# Minibinder mutations against a Flavobacteriaceae response regulator receiver domain-containing protein

Target: MHKLKTILLVDDDDATNYLHEIHLNNLNVAGNILKVHNGKQALDLLFSGKLLIPDLIILDINMPIINGWVFLEEYSKLRDSETSKIIMVTASINPLDETKGKTHPYVLDFIGKPLNENKFIKILNLMKN

Starting binder: QHLAKSRKKAKAYARMLLRELDRLYNRYLAKAKKKGPKGKKGKKKAKKDDEDDYYYYYYYSSKAKKGAKEYRKVKRPLAKLLAQ

Modelled complex:
């Protein structure tokens, strides 16, 4: 199986980030798991001068400071060629939000959180190819 | 009420998180019990179940005190919300 180099978890809820990290570690699919708590921290981490292109970003929509939508807009402006694959997550899936997110070619899917092991397996399958 | 619905959804989500965190922690405790400090009886079965428990060994046994503290730290806000 392909092992990912870096996964970035972006969620303002510590318990959610912790649970998702446990599942990813149980699957043993990433060499490095980074966690931030809002879109500003995510943008700072990604564009702080060192080249960092995570293989996968798990992006929460509802966050303080810079939410997932604002993050996605700013990310698309700042990254024009090499992009991470993004899974957007939310506690309540809304078809309008799902459609909006999928207008971005690097957004693979919208999935209800919390993510369990089976949902992570689905995500990893989407990343094949 | 809008606020009442929002709080009810937050409690429902917190309940799901707590249930999963407890499930995973209890799996760790069960595996730690089987291994014991003197588990010389070769745990040589490199099975899928052993791989599924690898994170618990890695996270809790080598950092058991820190892992238990982090588990309690992330649970505390959830328990507080559910008690309101």
């Amino acid at each position: 199986m392909h092992k990912l180099k870096t996964i970035l978890l972006v969620d303002d809820d510590d318990a959610t980030n912790y649970l998702h990290e446990i599942h990813l570690n149980n699957l043993n699919v990433a060499g490095n798991i980074l966690k931030v708590h809002n879109g500003k921290q995510a943008l700072d981490l990604l564009f702080s001068g060192k080249l960092l292109i995570p293989d996968l970003i798990i992006l929460d929509i509802n966050m303080p400071i810079i939410n997932g939508w604002v993050f996605l807009e700013e990310y698309s402006k700042l990254r024009d060629s090499e992009t991470s694959k993004i899974i957007m997550v939310t506690a309540s899936i809304n078809p309008l939000d799902e459609t909006k997110g999928k207008t971005h070619p690097y957004v693979l899917d919208f999935i209800g959180k919390p993510l369990n092991e089976n949902k992570f397996i689905k995500i990893l399958n989407l990343m094949k190819n | 009420q809008h606020l009442a619905k929002s709080r009810k959804k937050a409690k429902a989500y917190a309940r799901m998180l707590l249930r999963e965190l407890d499930r995973l922690y209890n799996r760790y405790l069960a595996k730690a019990k089987k291994k014991g400090p003197k588990g010389k009886k070769g745990k040589k079965k490199a099975k899928k179940d052993d791989e599924d428990d690898y994170y618990y060994y890695y996270y809790y046994s080598s950092k058991a005190k820190k892992g238990a503290k982090e588990y309690r730290k992330v649970k505390r806000p959830l328990a507080k919300l559910l008690a309101q």

All structures and effects on binding here were computed, not measured.

## Binder helix 1 near target Pro114

Once Y13H+E51V+Y59D+L78K was introduced into the starting binder, it became a far weaker binder in the prediction, and the baseline stayed unchanged. The variant could not be placed reliably on the target. Binder Tyr13 had hydrogen-bonded to target Thr16 and packed against Lys113 and Pro114, while binder Leu78 had rested on target Ala15. The shorter histidine or the charged lysine could have disturbed these contacts. The other two mutations were at loop positions outside the interface.

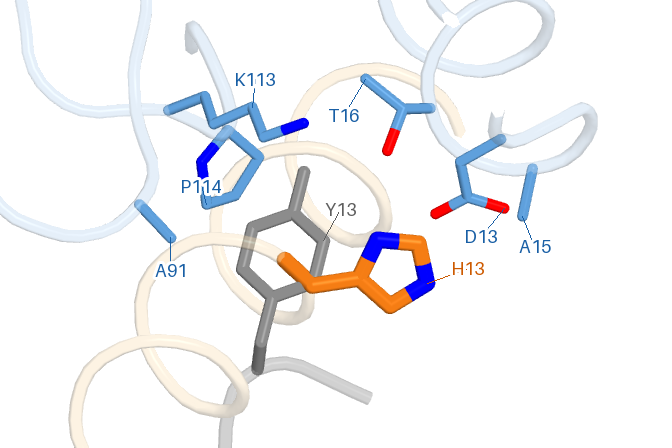
Y13H laid onto the earlier pose near target Thr16, Lys113 and Pro114, with the old side chain gray, the new one orange and target residues blue. Here and below, any dashes link polar atoms that lie close in one sampled model; the text counts only contacts that most of the models share.

Predicted binding with Y13H+Y59M worsened sharply, again leaving no dependable pose. Binder Leu78 was intact this time, which pointed toward Tyr13: histidine probably could not reproduce the reach of its ring and hydroxyl. Position 59 had changed in both variants, though, so an indirect loop effect remained possible.

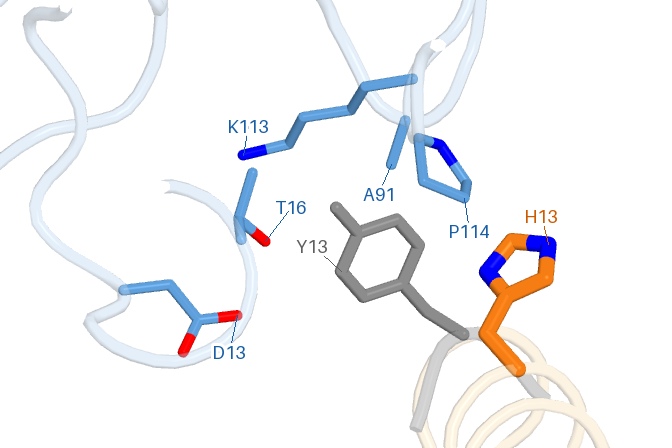
Y13H laid onto the earlier pose beside target Thr16, Ala91, Lys113 and Pro114.

When L17V+R27K+Y28F+K35R was introduced, predicted binding improved, and this variant became the baseline. Binder Leu17 had packed on target Pro114; valine kept that contact and added target Ala15. A compact, branched side chain may have fitted better between them. The other mutated positions had no persistent target contact before or after, but the gain belonged to the set.

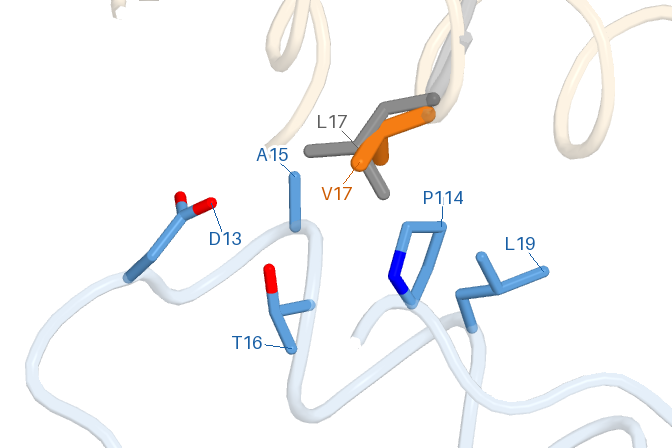
L17V among target Ala15, Thr16, Leu19 and Pro114.

## Both helices along the target's Tyr18–Asn26 stretch

L24A+K31N was a probable improvement in the model and was carried forward. Binder Leu24 had leaned on target Ile22 and His23. Alanine kept only the Ile22 packing, but its backbone now hydrogen-bonded to target Asn26, which the new binder Asn31 also bonded to.

Elsewhere, binder Tyr25 reached target Ile22, and binder Lys27 packed on target Asn26 and formed a salt bridge with Glu117. Trimming the leucine plausibly let the helices sit closer, an example of how a smaller side chain can make room for its neighbors' contacts.

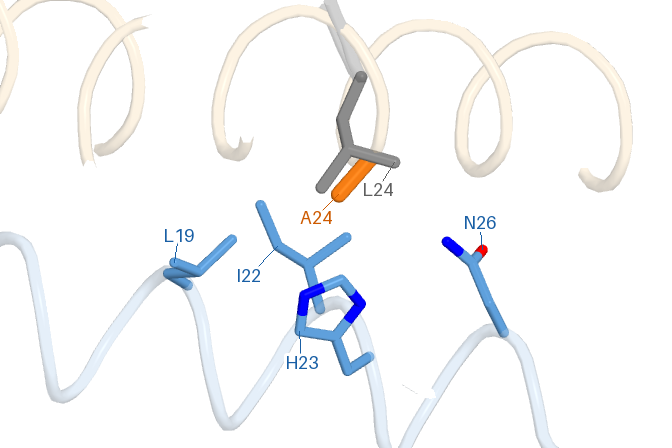
L24A facing target Leu19, Ile22, His23 and Asn26.

K8A+A32N+G67L came out as an upgrade to predicted binding and became the next baseline. Binder Gly67 had offered only a backbone hydrogen bond to target Tyr18. Leucine kept it and added packing on target Tyr18, Glu21 and Ile22, probably covering nonpolar surface that glycine left bare. Positions 8 and 32 stayed off the interface. Binder Phe28 replaced Tyr25 against target Ile22, and binder Lys63 gained a hydrogen bond to target Asn25.

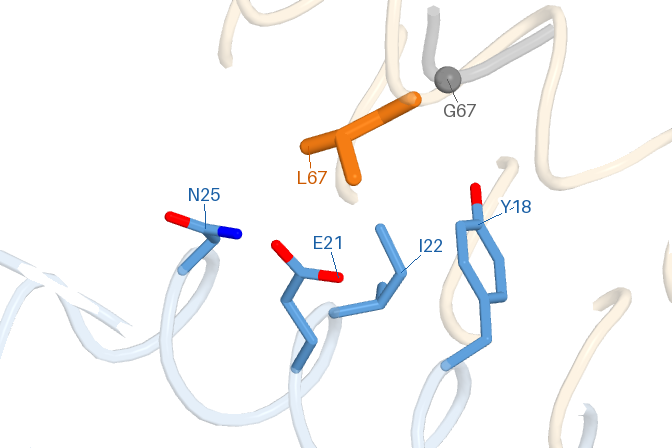
G67L beside target Tyr18, Glu21, Ile22 and Asn25.

With A10K+M16E+E51G+D53A, predicted affinity was essentially unaltered, so the baseline stood. Only binder position 16 touched the target, and glutamate packed on target Pro114 as methionine had. That contact seemed to need just a few side-chain carbons, even with a charge at the tip.

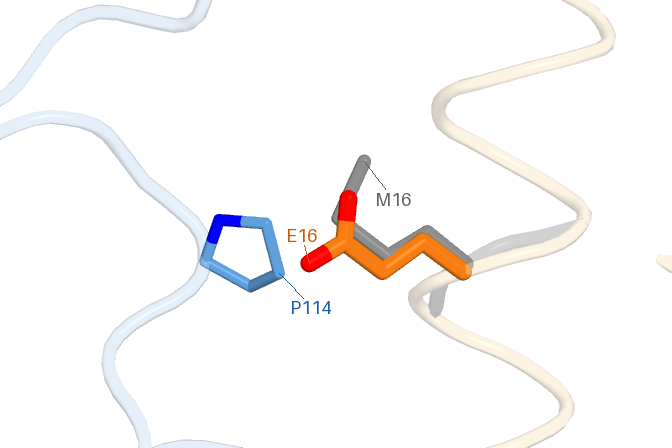
M16E next to target Pro114.

Once L21I+A24Y+F28Q+L78F went in, the design became a much weaker predicted binder and was dropped. No convincing pose emerged. In the baseline, binder Leu21 had packed on target Tyr18 and Leu19, and binder Leu78 on target Ala15. Binder Ala24 and Phe28 had made backbone hydrogen bonds to target Asn26, with the phenyl ring against target Ile22 and Asn25. Tyrosine at the close approach of position 24 could have clashed, while glutamine removed that ring, but these effects could not be separated.

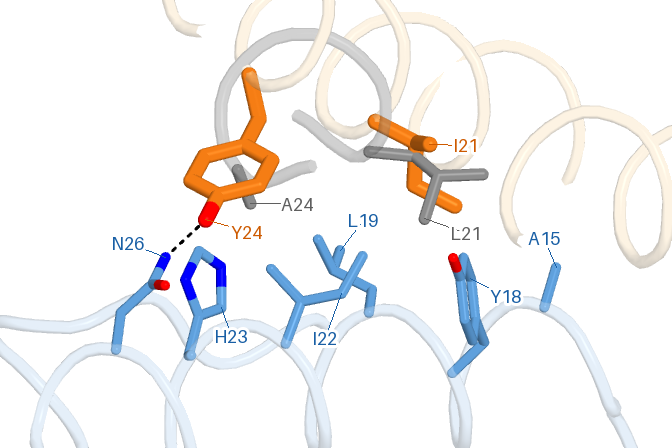
A24Y and L21I shown with target Tyr18, Leu19, Ile22, His23 and Asn26.

Computed binding with L21M+Y25F+A46G+P77A improved, making this the baseline. Binder Met21 kept the leucine's contact with target Tyr18 but gave up Leu19, which binder Val17 picked up. Binder Phe25 only grazed target Tyr18 and Ile22, as tyrosine had. Binder Leu67 lost its packing on target Tyr18, and binder Val74 lost target Asp14.

These contacts did not explain the gain. Positions 46 and 77 lay outside the interface, though replacing a proline in helix 2 may have steadied that helix.

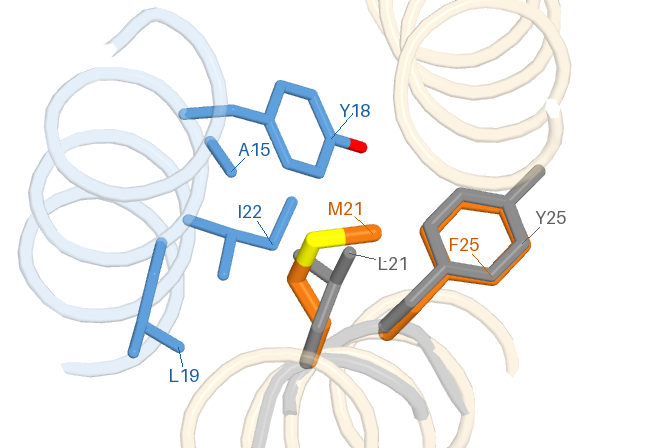
L21M and Y25F near target Ala15, Tyr18, Leu19 and Ile22.

## The edge by target Lys113 and Pro114

When Y13N+F25Y+K27Q+N31H was introduced, predicted binding declined, and the baseline was retained. Binder Tyr13 had been bonding to target Thr16 and packing on Ala91, Lys113 and Pro114; the short asparagine held none of these. Binder Val17 also came away from target Leu19 and Pro114, suggesting that this end of the interface had loosened.

At binder position 27, glutamine turned the salt bridge with target Glu117 into a hydrogen bond. Binder His31 lost the by now faint contact with target Asn26, and position 25 remained marginal.

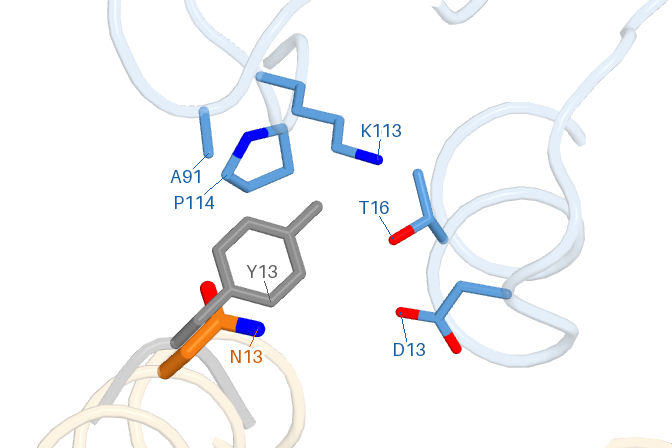
Y13N near target Thr16, Ala91, Lys113 and Pro114.

Y13I+A24S+K63Y+L78I was a probable impairment in the model and was not kept. Binder Ile13 still packed on target Ala91 and Lys113, but lost Pro114 and had no hydroxyl for Thr16. Binder Ser24 and Ile78 preserved their predecessors' contacts.

There were additions too: binder Tyr63 hydrogen-bonded to target Glu21 as well as Asn25, binder Glu20 bonded to target His23, and binder Leu67 regained packing on target Tyr18. The decline despite these suggested that hydrophobicity alone was insufficient at position 13.

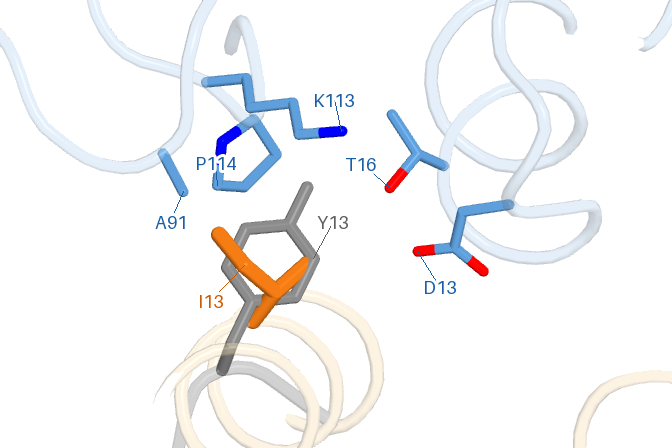
Y13I near target Thr16, Ala91, Lys113 and Pro114.

M16Q+K41R amounted to a neutral change for predicted binding, leaving the baseline in place. Binder Gln16 packed on target Pro114 just as methionine and glutamate had, and the loop at position 41 stayed clear of the target.

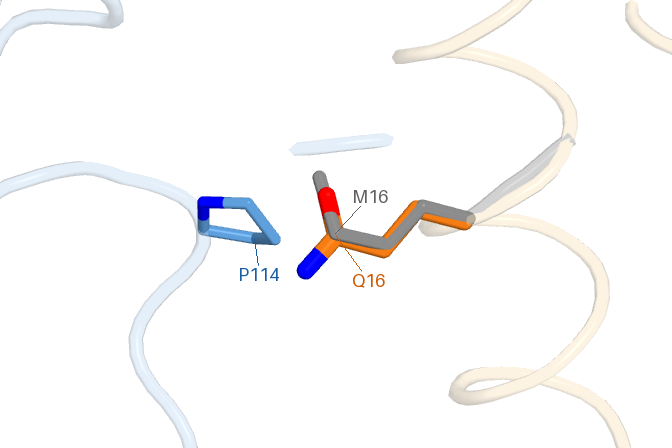
M16Q next to target Pro114.

## Around target Tyr18, Ile22 and Asn26

With E20Y+F28I+K63R+L67N, predicted affinity was severely compromised, and the variant was discarded. Its placement was too uncertain to read contacts from. Binder Phe28 and Leu67 had both covered target Ile22, so removing the ring and making position 67 polar could have undone that shared packing. Binder Glu20, which had rested on target Leu19, and binder Lys63, which had bonded to target Asn25, were also possible contributors.

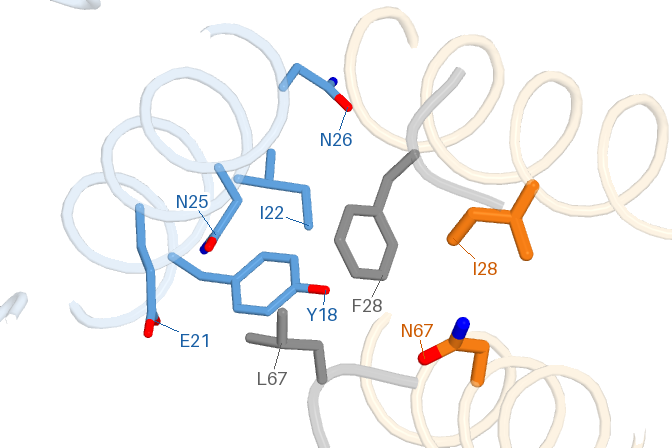
L67N and F28I laid onto the earlier pose beside target Tyr18, Glu21, Ile22, Asn25 and Asn26.

Once M21L+Y56D was introduced, the binder was predicted to be neither tighter nor weaker, and the baseline remained. Binder Leu21 packed on target Tyr18 and recovered Leu19, while binder Leu67 lost target Glu21. Loop position 56 made no lasting contact. Either hydrophobic residue seemed to serve at position 21, so methionine was unlikely to explain the earlier gain by itself.

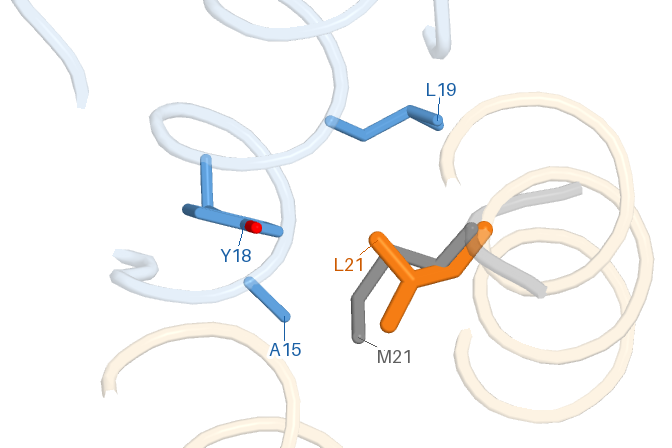
M21L beside target Ala15, Tyr18 and Leu19.

Modelled binding with M16V+F25Y+K27Y+F28Q worsened greatly, so this variant was set aside. Binder Val16 still met target Pro114, and binder Tyr25 packed on target Ile22. Binder Tyr27 stayed against target Asn26 but could not form the Glu117 salt bridge. Binder Gln28 retained only target Ile22, losing the Asn25 packing and the backbone bond to Asn26, and binder Lys63 also let go of target Asn25. The damage therefore appeared to center on the two target asparagines.

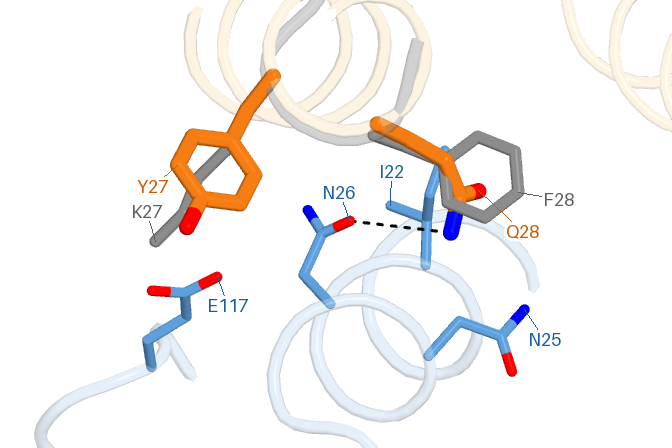
F28Q and K27Y with target Ile22, Asn25, Asn26 and Glu117.

When F28Q+Y71F was introduced, predicted binding fell steeply, and the baseline was kept. Binder Gln28 merely brushed the residues Phe28 had engaged: target Ile22, Asn25 and Asn26. Binder Phe71 lost the tyrosine's packing on target Tyr18. Also gone were the backbone bond from binder Leu67 to target Tyr18 and the salt bridge from binder Glu70 to target Lys35, along with that glutamate's unfavorable approach to target Glu21. Both helices seemed to have loosened, and either mutation could have been responsible.

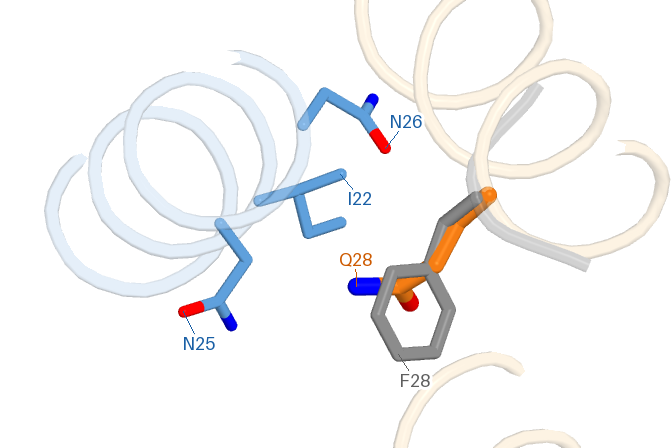
F28Q near target Ile22, Asn25 and Asn26.

M16Q+R23P was a probable wash in the model and was not adopted. Binder Gln16 again packed on target Pro114, position 23 had no steady contact, and binder Leu67 regained packing on target Tyr18. Proline usually disrupts a helix, so I would not generalize from its tolerance here.

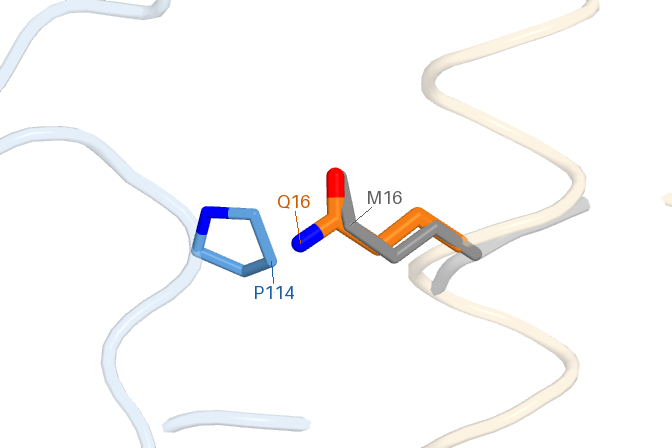
M16Q against target Pro114.

F25V+K27N also counted as neutral for predicted binding, and the baseline stood. Binder Val25 packed on target Tyr18 and Ile22, which phenylalanine had only skimmed. Binder Asn27 traded the lysine's packing and Glu117 salt bridge for a hydrogen bond to target Asn26, and binder Phe28 added packing on that asparagine. The salt bridge thus looked replaceable, at least alongside these gains.

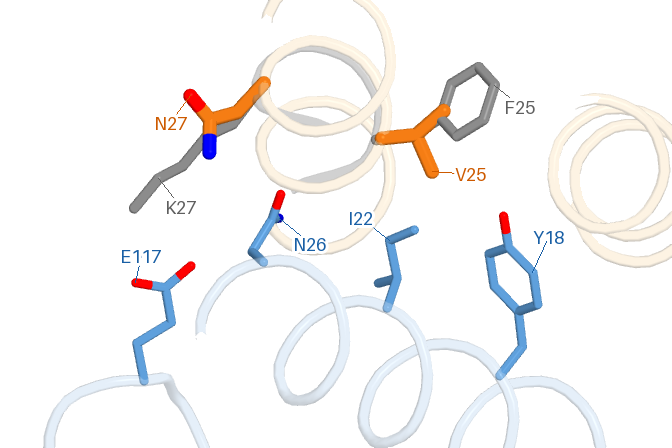
K27N and F25V with target Tyr18, Ile22, Asn26 and Glu117.

With E20K+A24G+F28W+Y71F, predicted affinity was badly compromised, and the variant was rejected. The model found no trustworthy pose. Lysine reversed the charge beside target Leu19, and glycine may have destabilized the binder helix where it bonded to target Asn26. Tryptophan may have been too large against target Ile22 and Asn25, and the tyrosine packing on target Tyr18 was again replaced. No single cause could be assigned.

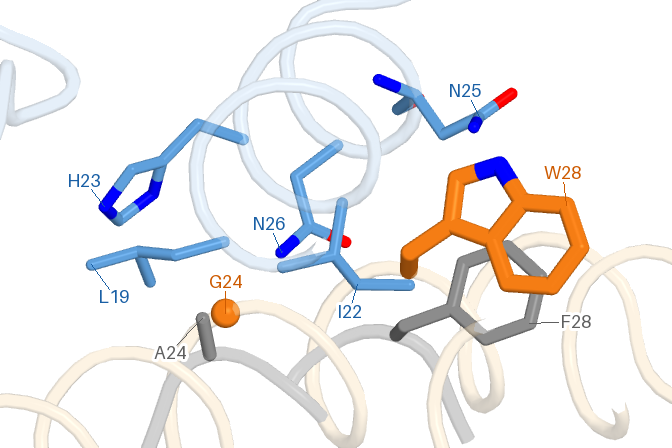
F28W and A24G laid onto the earlier pose near target Leu19, Ile22, His23, Asn25 and Asn26.

## What this target wants

The best design was the baseline established by L21M+Y25F+A46G+P77A, which also carried L17V+R27K+Y28F+K35R, L24A+K31N and K8A+A32N+G67L. It had a confidently modelled interface and far better predicted binding than the start.

Final binder: QHLAKSRAKAKAYARMVLREMDRAFNKFLANNKKRGPKGKKGKKKGKKDDEDDYYYYYYYSSKAKKLAKEYRKVKRALAKLLAQ

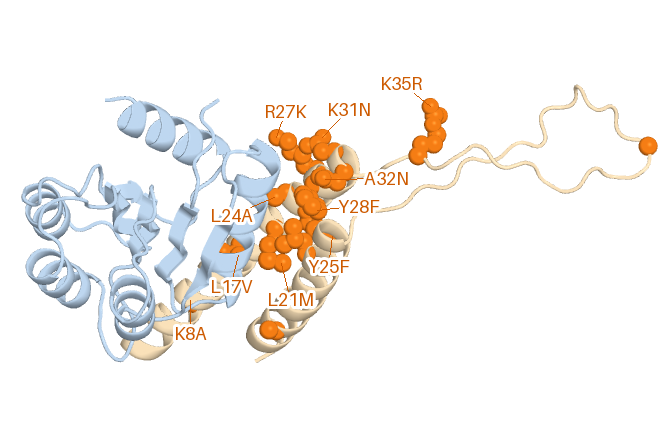
The final complex, with the target pale blue, the binder pale orange and side chains that differ from the start as orange spheres.

On binder helix 1, the predictions favored tyrosine at 13, combining a hydrogen bond to target Thr16 with packing around Lys113 and Pro114. They favored compact valine at 17 against target Ala15 and Leu19, and leucine or methionine at 21 against target Tyr18. Toward target Asn26, they favored small alanine at 24 and phenylalanine at 28, its ring on target Ile22 and Asn25.

On helix 2, the favored arrangement put binder Leu67 against target Glu21 and Ile22, binder Glu70, Tyr71 and Val74 around target Tyr18, and binder Leu78 on target Ala15. Binder Lys63 and Glu70 supplied polar links to target Asn25 and Lys35.

Binder positions 16 and 25 looked permissive, and 27 accepted lysine or asparagine. The predictions argued against replacing binder Tyr13, Phe28 or Tyr71, putting bulk at 24, or making 67 polar. Since every mutation came with others, these preferences remained inferences from combinations.